# Editing a minibinder against a Bacillaceae RNase H family protein

The target was an RNase H family protein from Bacillaceae.

Target sequence: MNVAIYTDGSCLNNGQPDASAGWAVVIKGDIKTTISGKLPGEKQTNNRAELFGLLKALEWVKNHPEAKAAIYSDSKIAIDGLLGDSQRKANRDIWVDIEQICPDIASQLIIVQHVDREENKEADELARKAANALLIFN

Starting binder: MDPEERDIRRILVDQLERYFDRPGSLRFLLRMFARNLARDNSRITRYAEELLKLAEAGKIDEGRIVIAKLRAEVQ

Folding the sequences together gives this model.
């Protein structure tokens, strides 16, 4: 089962006290679905939302052990951090979860690659809607 | 989907060149490379194993020579 997974994060009022962030995962290929939500926790930043979206994509891959996945993000920090590990000092809580998943799913990953924002528009729109969402019951 | 994977092998070699001097990162990249691209190509598998040993030994120049051989195999 082959899928392409596009991830993104979005943060309204980034850098302001009232910042509100959201994340999205768009899955295309043999399975077509989307996952999105508000960024949990008090720290609401664009970089955290993008990393959390990446985490949710990796969790999806772990929960689908027969899947082979290409993962795309327009966040150079997320991609360089995953591939090069040099960007992992900030947001350690999210990186710890990513680091625990990656060894288990590395053989399921076809590629992990940066894409330009214009190639990531659906994920961007869903992340922005999630950042703007009103209170919802989980 | 398709052939953004059409040159997945070339892209992975480009990533190896970019991140080779980071041994932890190289092991992650080599797992992806070996399992997704090496299929029935035993020469690519041997070069990937050699590259891991060279990276662990800190032999960067020798590693770059192996990366050049990998690029020739995936073209």
């Amino acid at each position: 089962m082959n899928v392409a997974i596009y991830t993104d994060g979005s943060c309204l009022n980034n850098g302001q006290p009232d910042a509100s962030a959201g994340w999205a995962v768009v899955i295309k290929g043999d399975i077509k679905t989307t996952i999105s939500g508000k960024l949990p926790g008090e720290k609401q930043t664009n970089n955290r939302a993008e990393l959390f979206g990446l985490l949710k994509a990796l969790e999806w891959v772990k929960n689908h052990p027969e899947a082979k996945a290409a993962i795309y993000s327009d966040s150079k920090i997320a991609i360089d951090g995953l591939l090069g590990d040099s960007q992992r000092k900030a947001n350690r809580d999210i990186w710890v979860d990513i680091e625990q998943i990656c060894p288990d799913i590395a053989s399921q990953l076809i590629i992990v690659q940066h894409v330009d924002r214009e190639e990531n528009k659906e994920a961007d729109e869903l992340a922005r809607k999630a950042a703007n969402a009103l209170l919802i019951f989980n | 989907m398709d052939p953004e994977e059409r040159d997945i092998r070339r892209i992975l070699v480009d990533q190896l060149e970019r991140y080779f001097d980071r041994p932890g990162s190289l092991r992650f990249l080599l797992r992806m490379f070996a399992r997704n691209l090496a299929r029935d190509n035993s020469r690519i598998t041997r070069y990937a194993e050699e590259l891991l040993k060279l990276a662990e030994a800190g032999k960067i120049d020798e590693g770059r020579i192996v990366i050049a051989k990998l690029r020739a195999e995936v073209q």

All structures and binding changes here were computed by modelling each variant's interface, and none was measured.

## Step 1: I8V and S25A

Binder I8, in helix 1, rested against target I110, while binder loop residue S25 touched target G84 and hydrogen-bonded to the backbone of L83. The pair was computed to be negative for binding and was dropped. The variant could not be placed reliably, so the shorter hydrophobe and the missing hydroxyl both remained suspects.

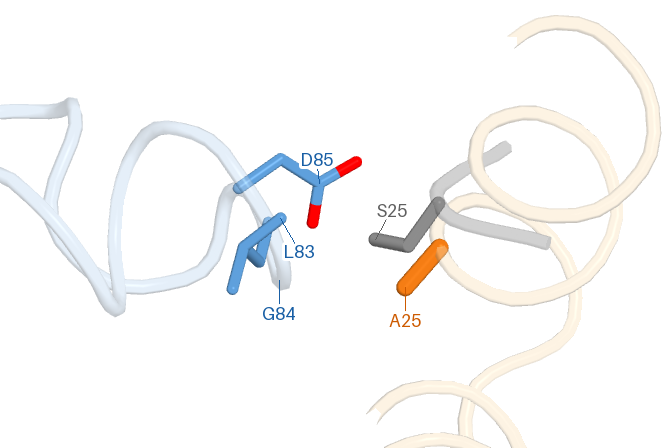
S25A near target L83, G84 and D85, with the old side chain gray, the new one orange and target residues blue. In every panel, a dashed line is a polar contact in that particular model; the text counts only contacts that most of the models share.

## Step 2: Y19F

Binder Y19, in helix 1, hydrogen-bonded to target D80 and lay against L83 and G84. Predicted binding deteriorated versus the running best, and tyrosine stayed. The pose was uncertain, but phenylalanine lacks only the hydroxyl, which pointed to the bond with target D80.

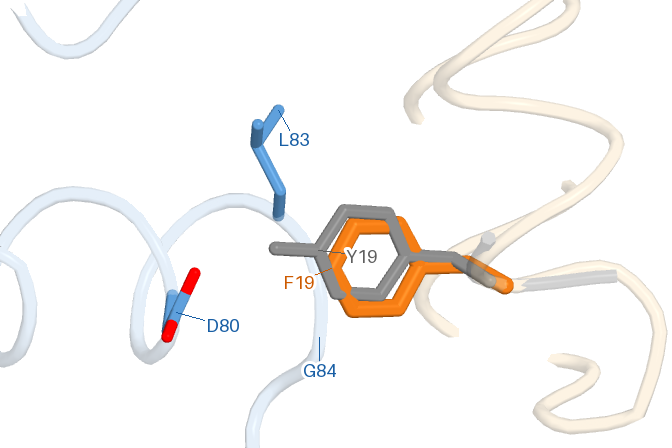
Y19F beside target D80, L83 and G84.

## Step 3: R22E

Binder loop residue R22 hydrogen-bonded to target S86 and the backbone of G84. R22E was predicted to be an improvement and became the running best. Glutamate touched target G84, still bonded to S86, and engaged the backbone of D85 and S86. Binder G24 gained a backbone bond to target D85, while binder F28 left target L83. Backbone NH groups suit a carboxylate, which probably outweighed the nearby negative charge of target D85.

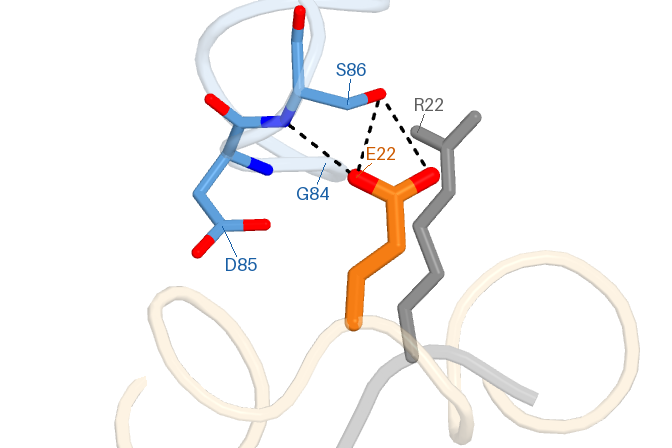
R22E beside target G84, D85 and S86.

## Step 4: G24N and R35S

Binder G24 bonded through its backbone to target D85, and binder R35, in helix 2, leaned on target S107. The computed effect on binding was flat, and neither edit was kept. N24 retained the bond and added contact with target D85, while S35 bonded to the backbone of target S107. Binder N36 gained contact with target I110, but binder E22 lost a bond to target S86, so gains and losses may have cancelled.

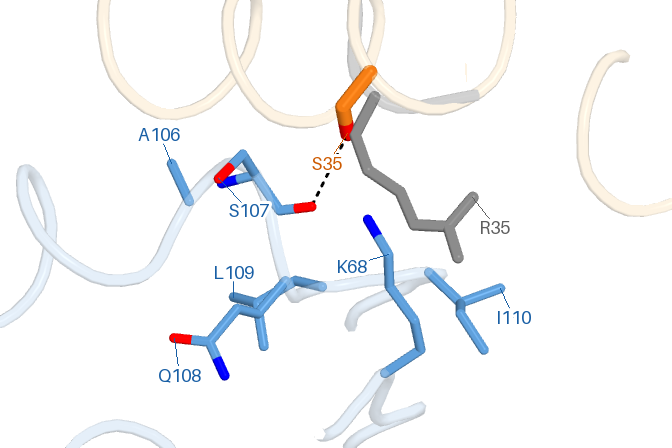
R35S near target A106 through I110.

## Step 5: Y19M and R31V

Binder Y19 bonded to target D80, and binder R31, in helix 2, touched target A106. Modelled binding fell below the running best, which stood. M19 still covered target L83 and G84 but lost the D80 bond, and V31 met target A106 and S107. Binder G24 also lost its bond to target D85. The missing hydroxyl was again a plausible cause, though the edits were not separated.

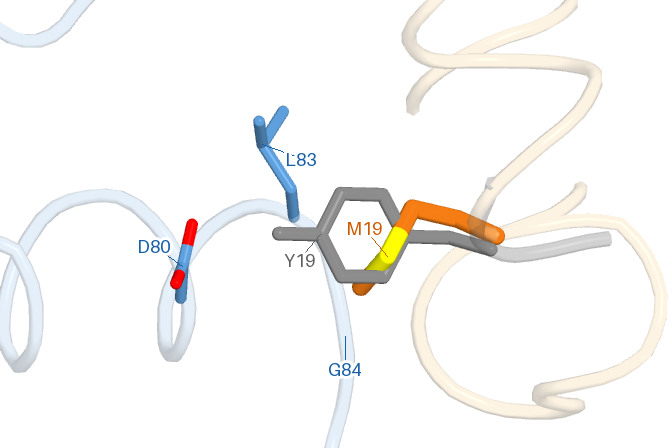
Y19M beside target D80, L83 and G84.

## Step 6: Y19M and M32Y

Binder Y19 held target D80, while binder M32, in helix 2, lay across target L109 and I111. The pair was predicted to be a large setback and was discarded. No dependable pose emerged. A rigid ring at position 32 may have crowded this hydrophobic patch, compounding the loss of the Y19 hydroxyl.

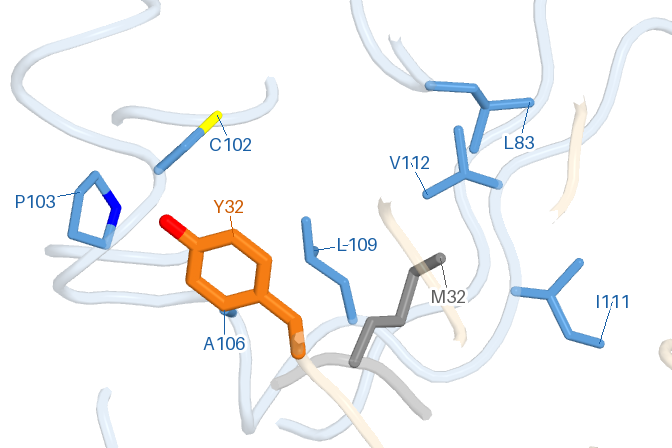
M32Y among target L83, A106, L109 and I111.

## Step 7: S25D and R35Y

In the running best, binder S25 bonded to the backbone of target D85, and binder R35 touched target S107. These edits were computed to weaken binding and were not kept. D25 traded the backbone bond for a salt bridge with target R88, and Y35 stayed against target S107. A salt bridge need not repay the cost of stripping water from a charge, although the tyrosine could equally have been responsible.

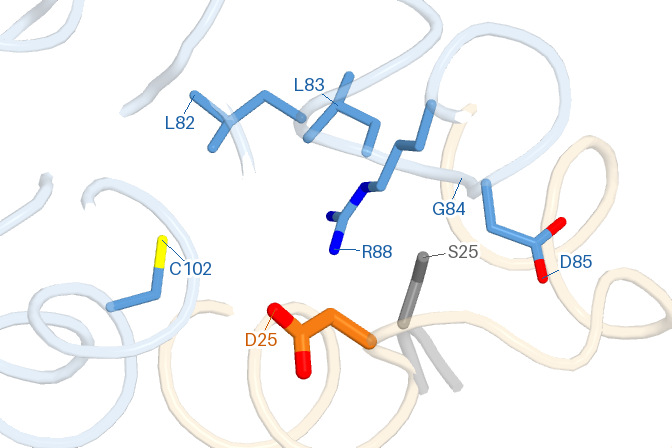
S25D near target L82 through D85 and R88.

## Step 8: G24Y and S25Y

Binder G24 and S25 both hydrogen-bonded to target D85. Predicted binding deteriorated sharply, leaving the running best unchanged. The variant had no trustworthy placement, but two aromatic rings were probably too bulky where the binder and target loops approached so closely.

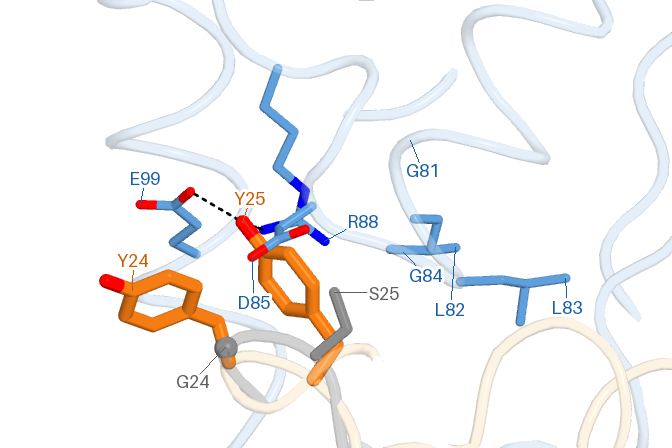
G24Y and S25Y near target G81 through D85 and R88.

## Step 9: F28N and N36I

In binder helix 2, F28 nestled among target L82, C102, A106 and L109, while N36 only grazed target L109 and I110. The prediction was a major setback, and both edits were dropped. With the pose unresolved, my main suspect was the small polar amide replacing a ring in a hydrophobic hollow, but N36I could have contributed.

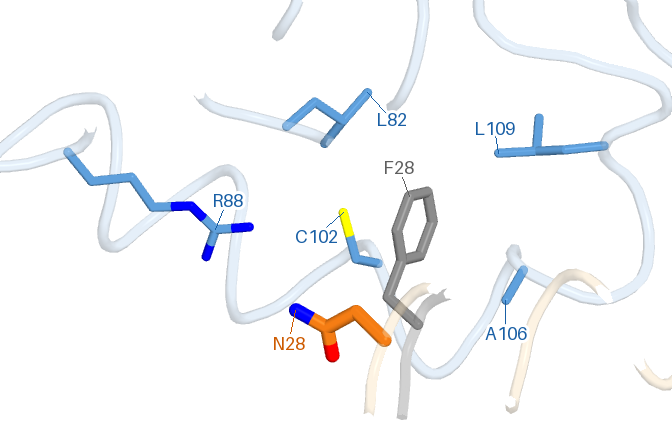
F28N among target L82, C102, A106 and L109.

## Step 10: M32I and R35S

Binder M32 contacted target L109 and I111, and binder R35 rested on target S107. The pair was computed to be strongly positive for binding and became the running best, with R22E retained. I32 touched target L109, while S35 kept the S107 contact and bonded to the backbone of target L109. Binder L12 now reached target I111, and binder N36 settled against target I110. The shorter side chains may have let both helices seat better. R35S had given no net gain alongside G24N, and neither edit was tried alone, so the credit belonged to the pair.

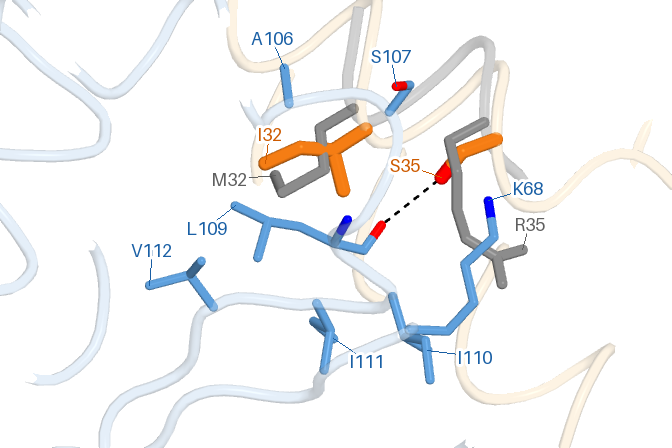
M32I and R35S near target S107, L109, I110 and I111.

## Step 11: G24N

Binder G24 still made its backbone bond to target D85. Modelled binding declined versus the new running best, so glycine stayed. N24 merely brushed target D85, binder S25 switched its backbone partner from target L82 to L83, and binder L12 and Y19 lost packing against target I111 and D80, respectively. Asparagine apparently shifted the loop. In step 4, the different background or the accompanying R35S may have hidden that cost.

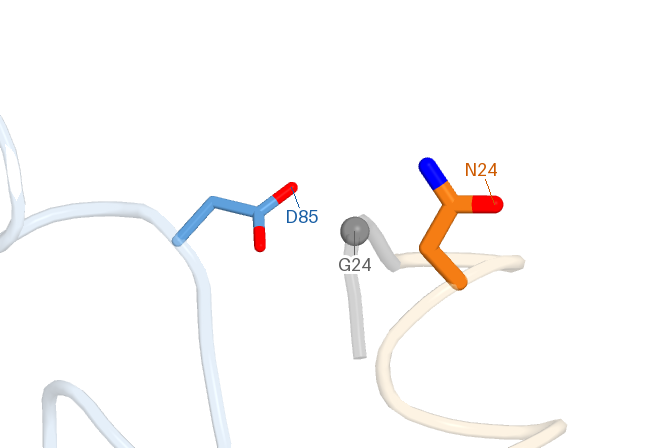
G24N beside target D85.

## Step 12: Y19F and G24N

Binder Y19 and G24 hydrogen-bonded to target D80 and D85, respectively. Together the edits were expected to be a large setback and were not kept. F19 preserved the ring contacts without the D80 bond, and N24 hardly reached target D85. Binder S25 exchanged bonds to target L82 and R88 for others to L83 and D85, and binder L12 left target I111. Each edit had been unfavorable alone, so their costs probably added.

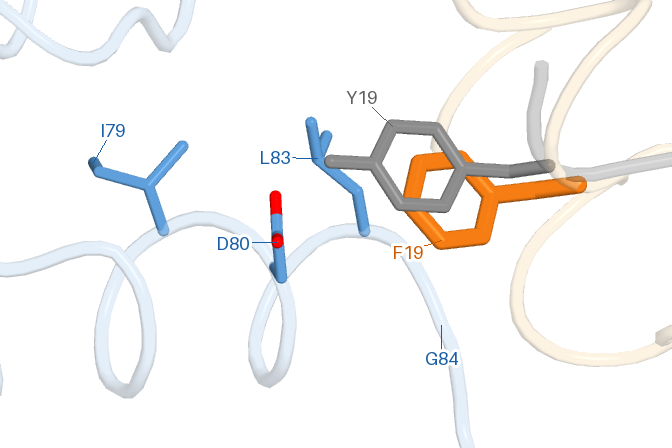
Y19F near target I79, D80, L83 and G84.

## Step 13: A38T

Binder A38, in the loop after helix 2, had no lasting contact with the target. Computed binding was essentially flat, and alanine was retained. Threonine made no consistent contact either, presumably because the position lay outside the interface.

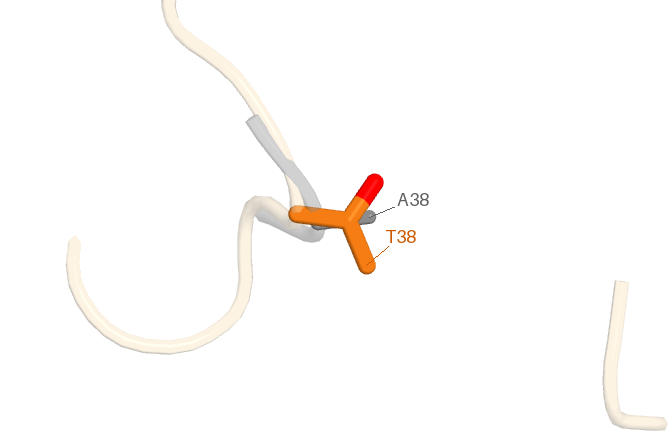
A38T, with no target residue near enough to draw.

## Step 14: S35Y and N36V

Binder S35 touched target S107 and bonded to the backbone of L109, while binder N36 lay against target I110 and bonded to its backbone. Predicted binding fell far below the running best, and the pair was rejected. Y35 and V36 still touched target S107 and I110, but neither made the backbone bond. This exposed main chain seemed to favor compact polar partners.

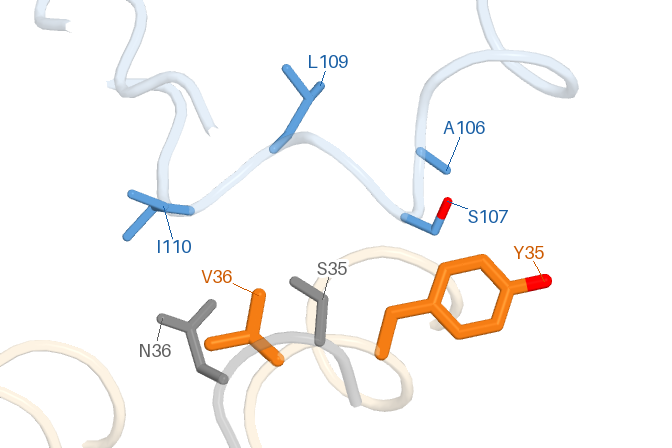
S35Y and N36V near target A106, S107, L109 and I110.

## Step 15: Y19F and I65A

Binder Y19 bonded to target D80, whereas binder I65, in helix 4, made no persistent target contact. The pair was predicted to be a severe setback and was dropped. F19 again packed without the bond, and A65 stayed off the interface. Binder L12 lost target I111, and binder S25 lost its bond to target L82. The missing hydroxyl likely mattered, and I65A may also have loosened the binder's fold.

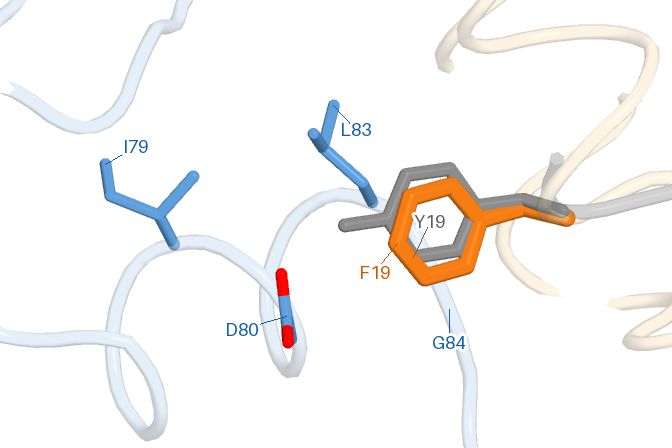
Y19F with target I79, D80, L83 and G84.

## Step 16: L12I

Binder L12, in helix 1, sat against target I111. The edit was computed to be strongly negative for binding, and leucine stayed. I12 kept that contact, binder I8 also reached target I111, and binder S25 lost its bond to the backbone of target L82. These modest changes did not explain so large a drop. Branching nearer the backbone may have disturbed helix packing.

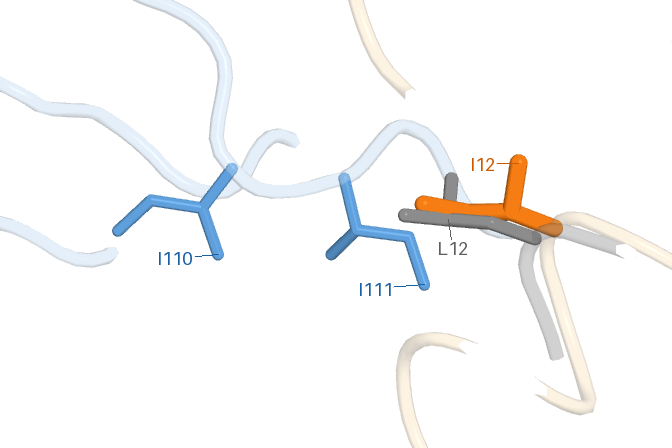
L12I beside target I110 and I111.

## The final design and what the target favors

The best design carried R22E, M32I and R35S. Its modelled interface was confident, and it was predicted to bind far better than the start.

Final binder: MDPEERDIRRILVDQLERYFDEPGSLRFLLRIFASNLARDNSRITRYAEELLKLAEAGKIDEGRIVIAKLRAEVQ

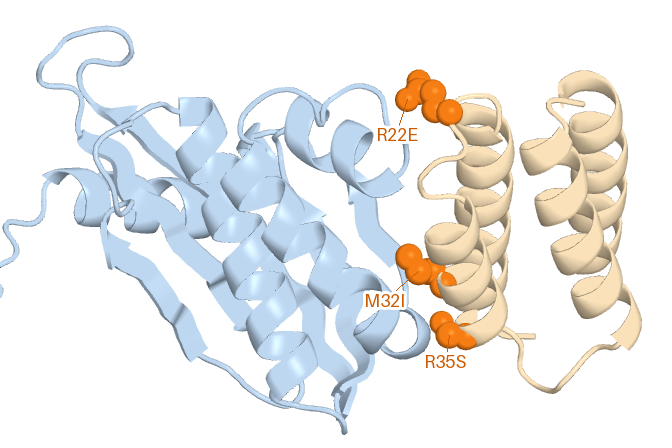
The final complex, with the target pale blue, the binder pale orange and the side chains changed by R22E, M32I and R35S as orange spheres.

Along binder helix 1, the predictions favored leucine at 12 against target I111 and tyrosine at 19, its ring over target L83 and G84 and its hydroxyl on D80. Binder I8 and I11 covered the target strand region around I110 to Q113, binder Q15 bonded to the backbone of target V112, and binder R18 paired with target D80, though none of these was tested alone.

In the binder loop, they favored glutamate at 22, facing the backbone of target D85 and S86, and the small G24 and S25. On helix 2, they favored F28 in the hydrophobic hollow, I32 against target L109, and compact polar S35 and N36 along the backbone of target L109 and I110, with the caveat that the evidence for position 25 and helix 2 came from paired edits.

The predictions argued against removing the Y19 hydroxyl, putting isoleucine at 12, enlarging 24 or 25, making 28 polar, or placing tyrosine at 32 or 35 or a branched hydrophobe at 36.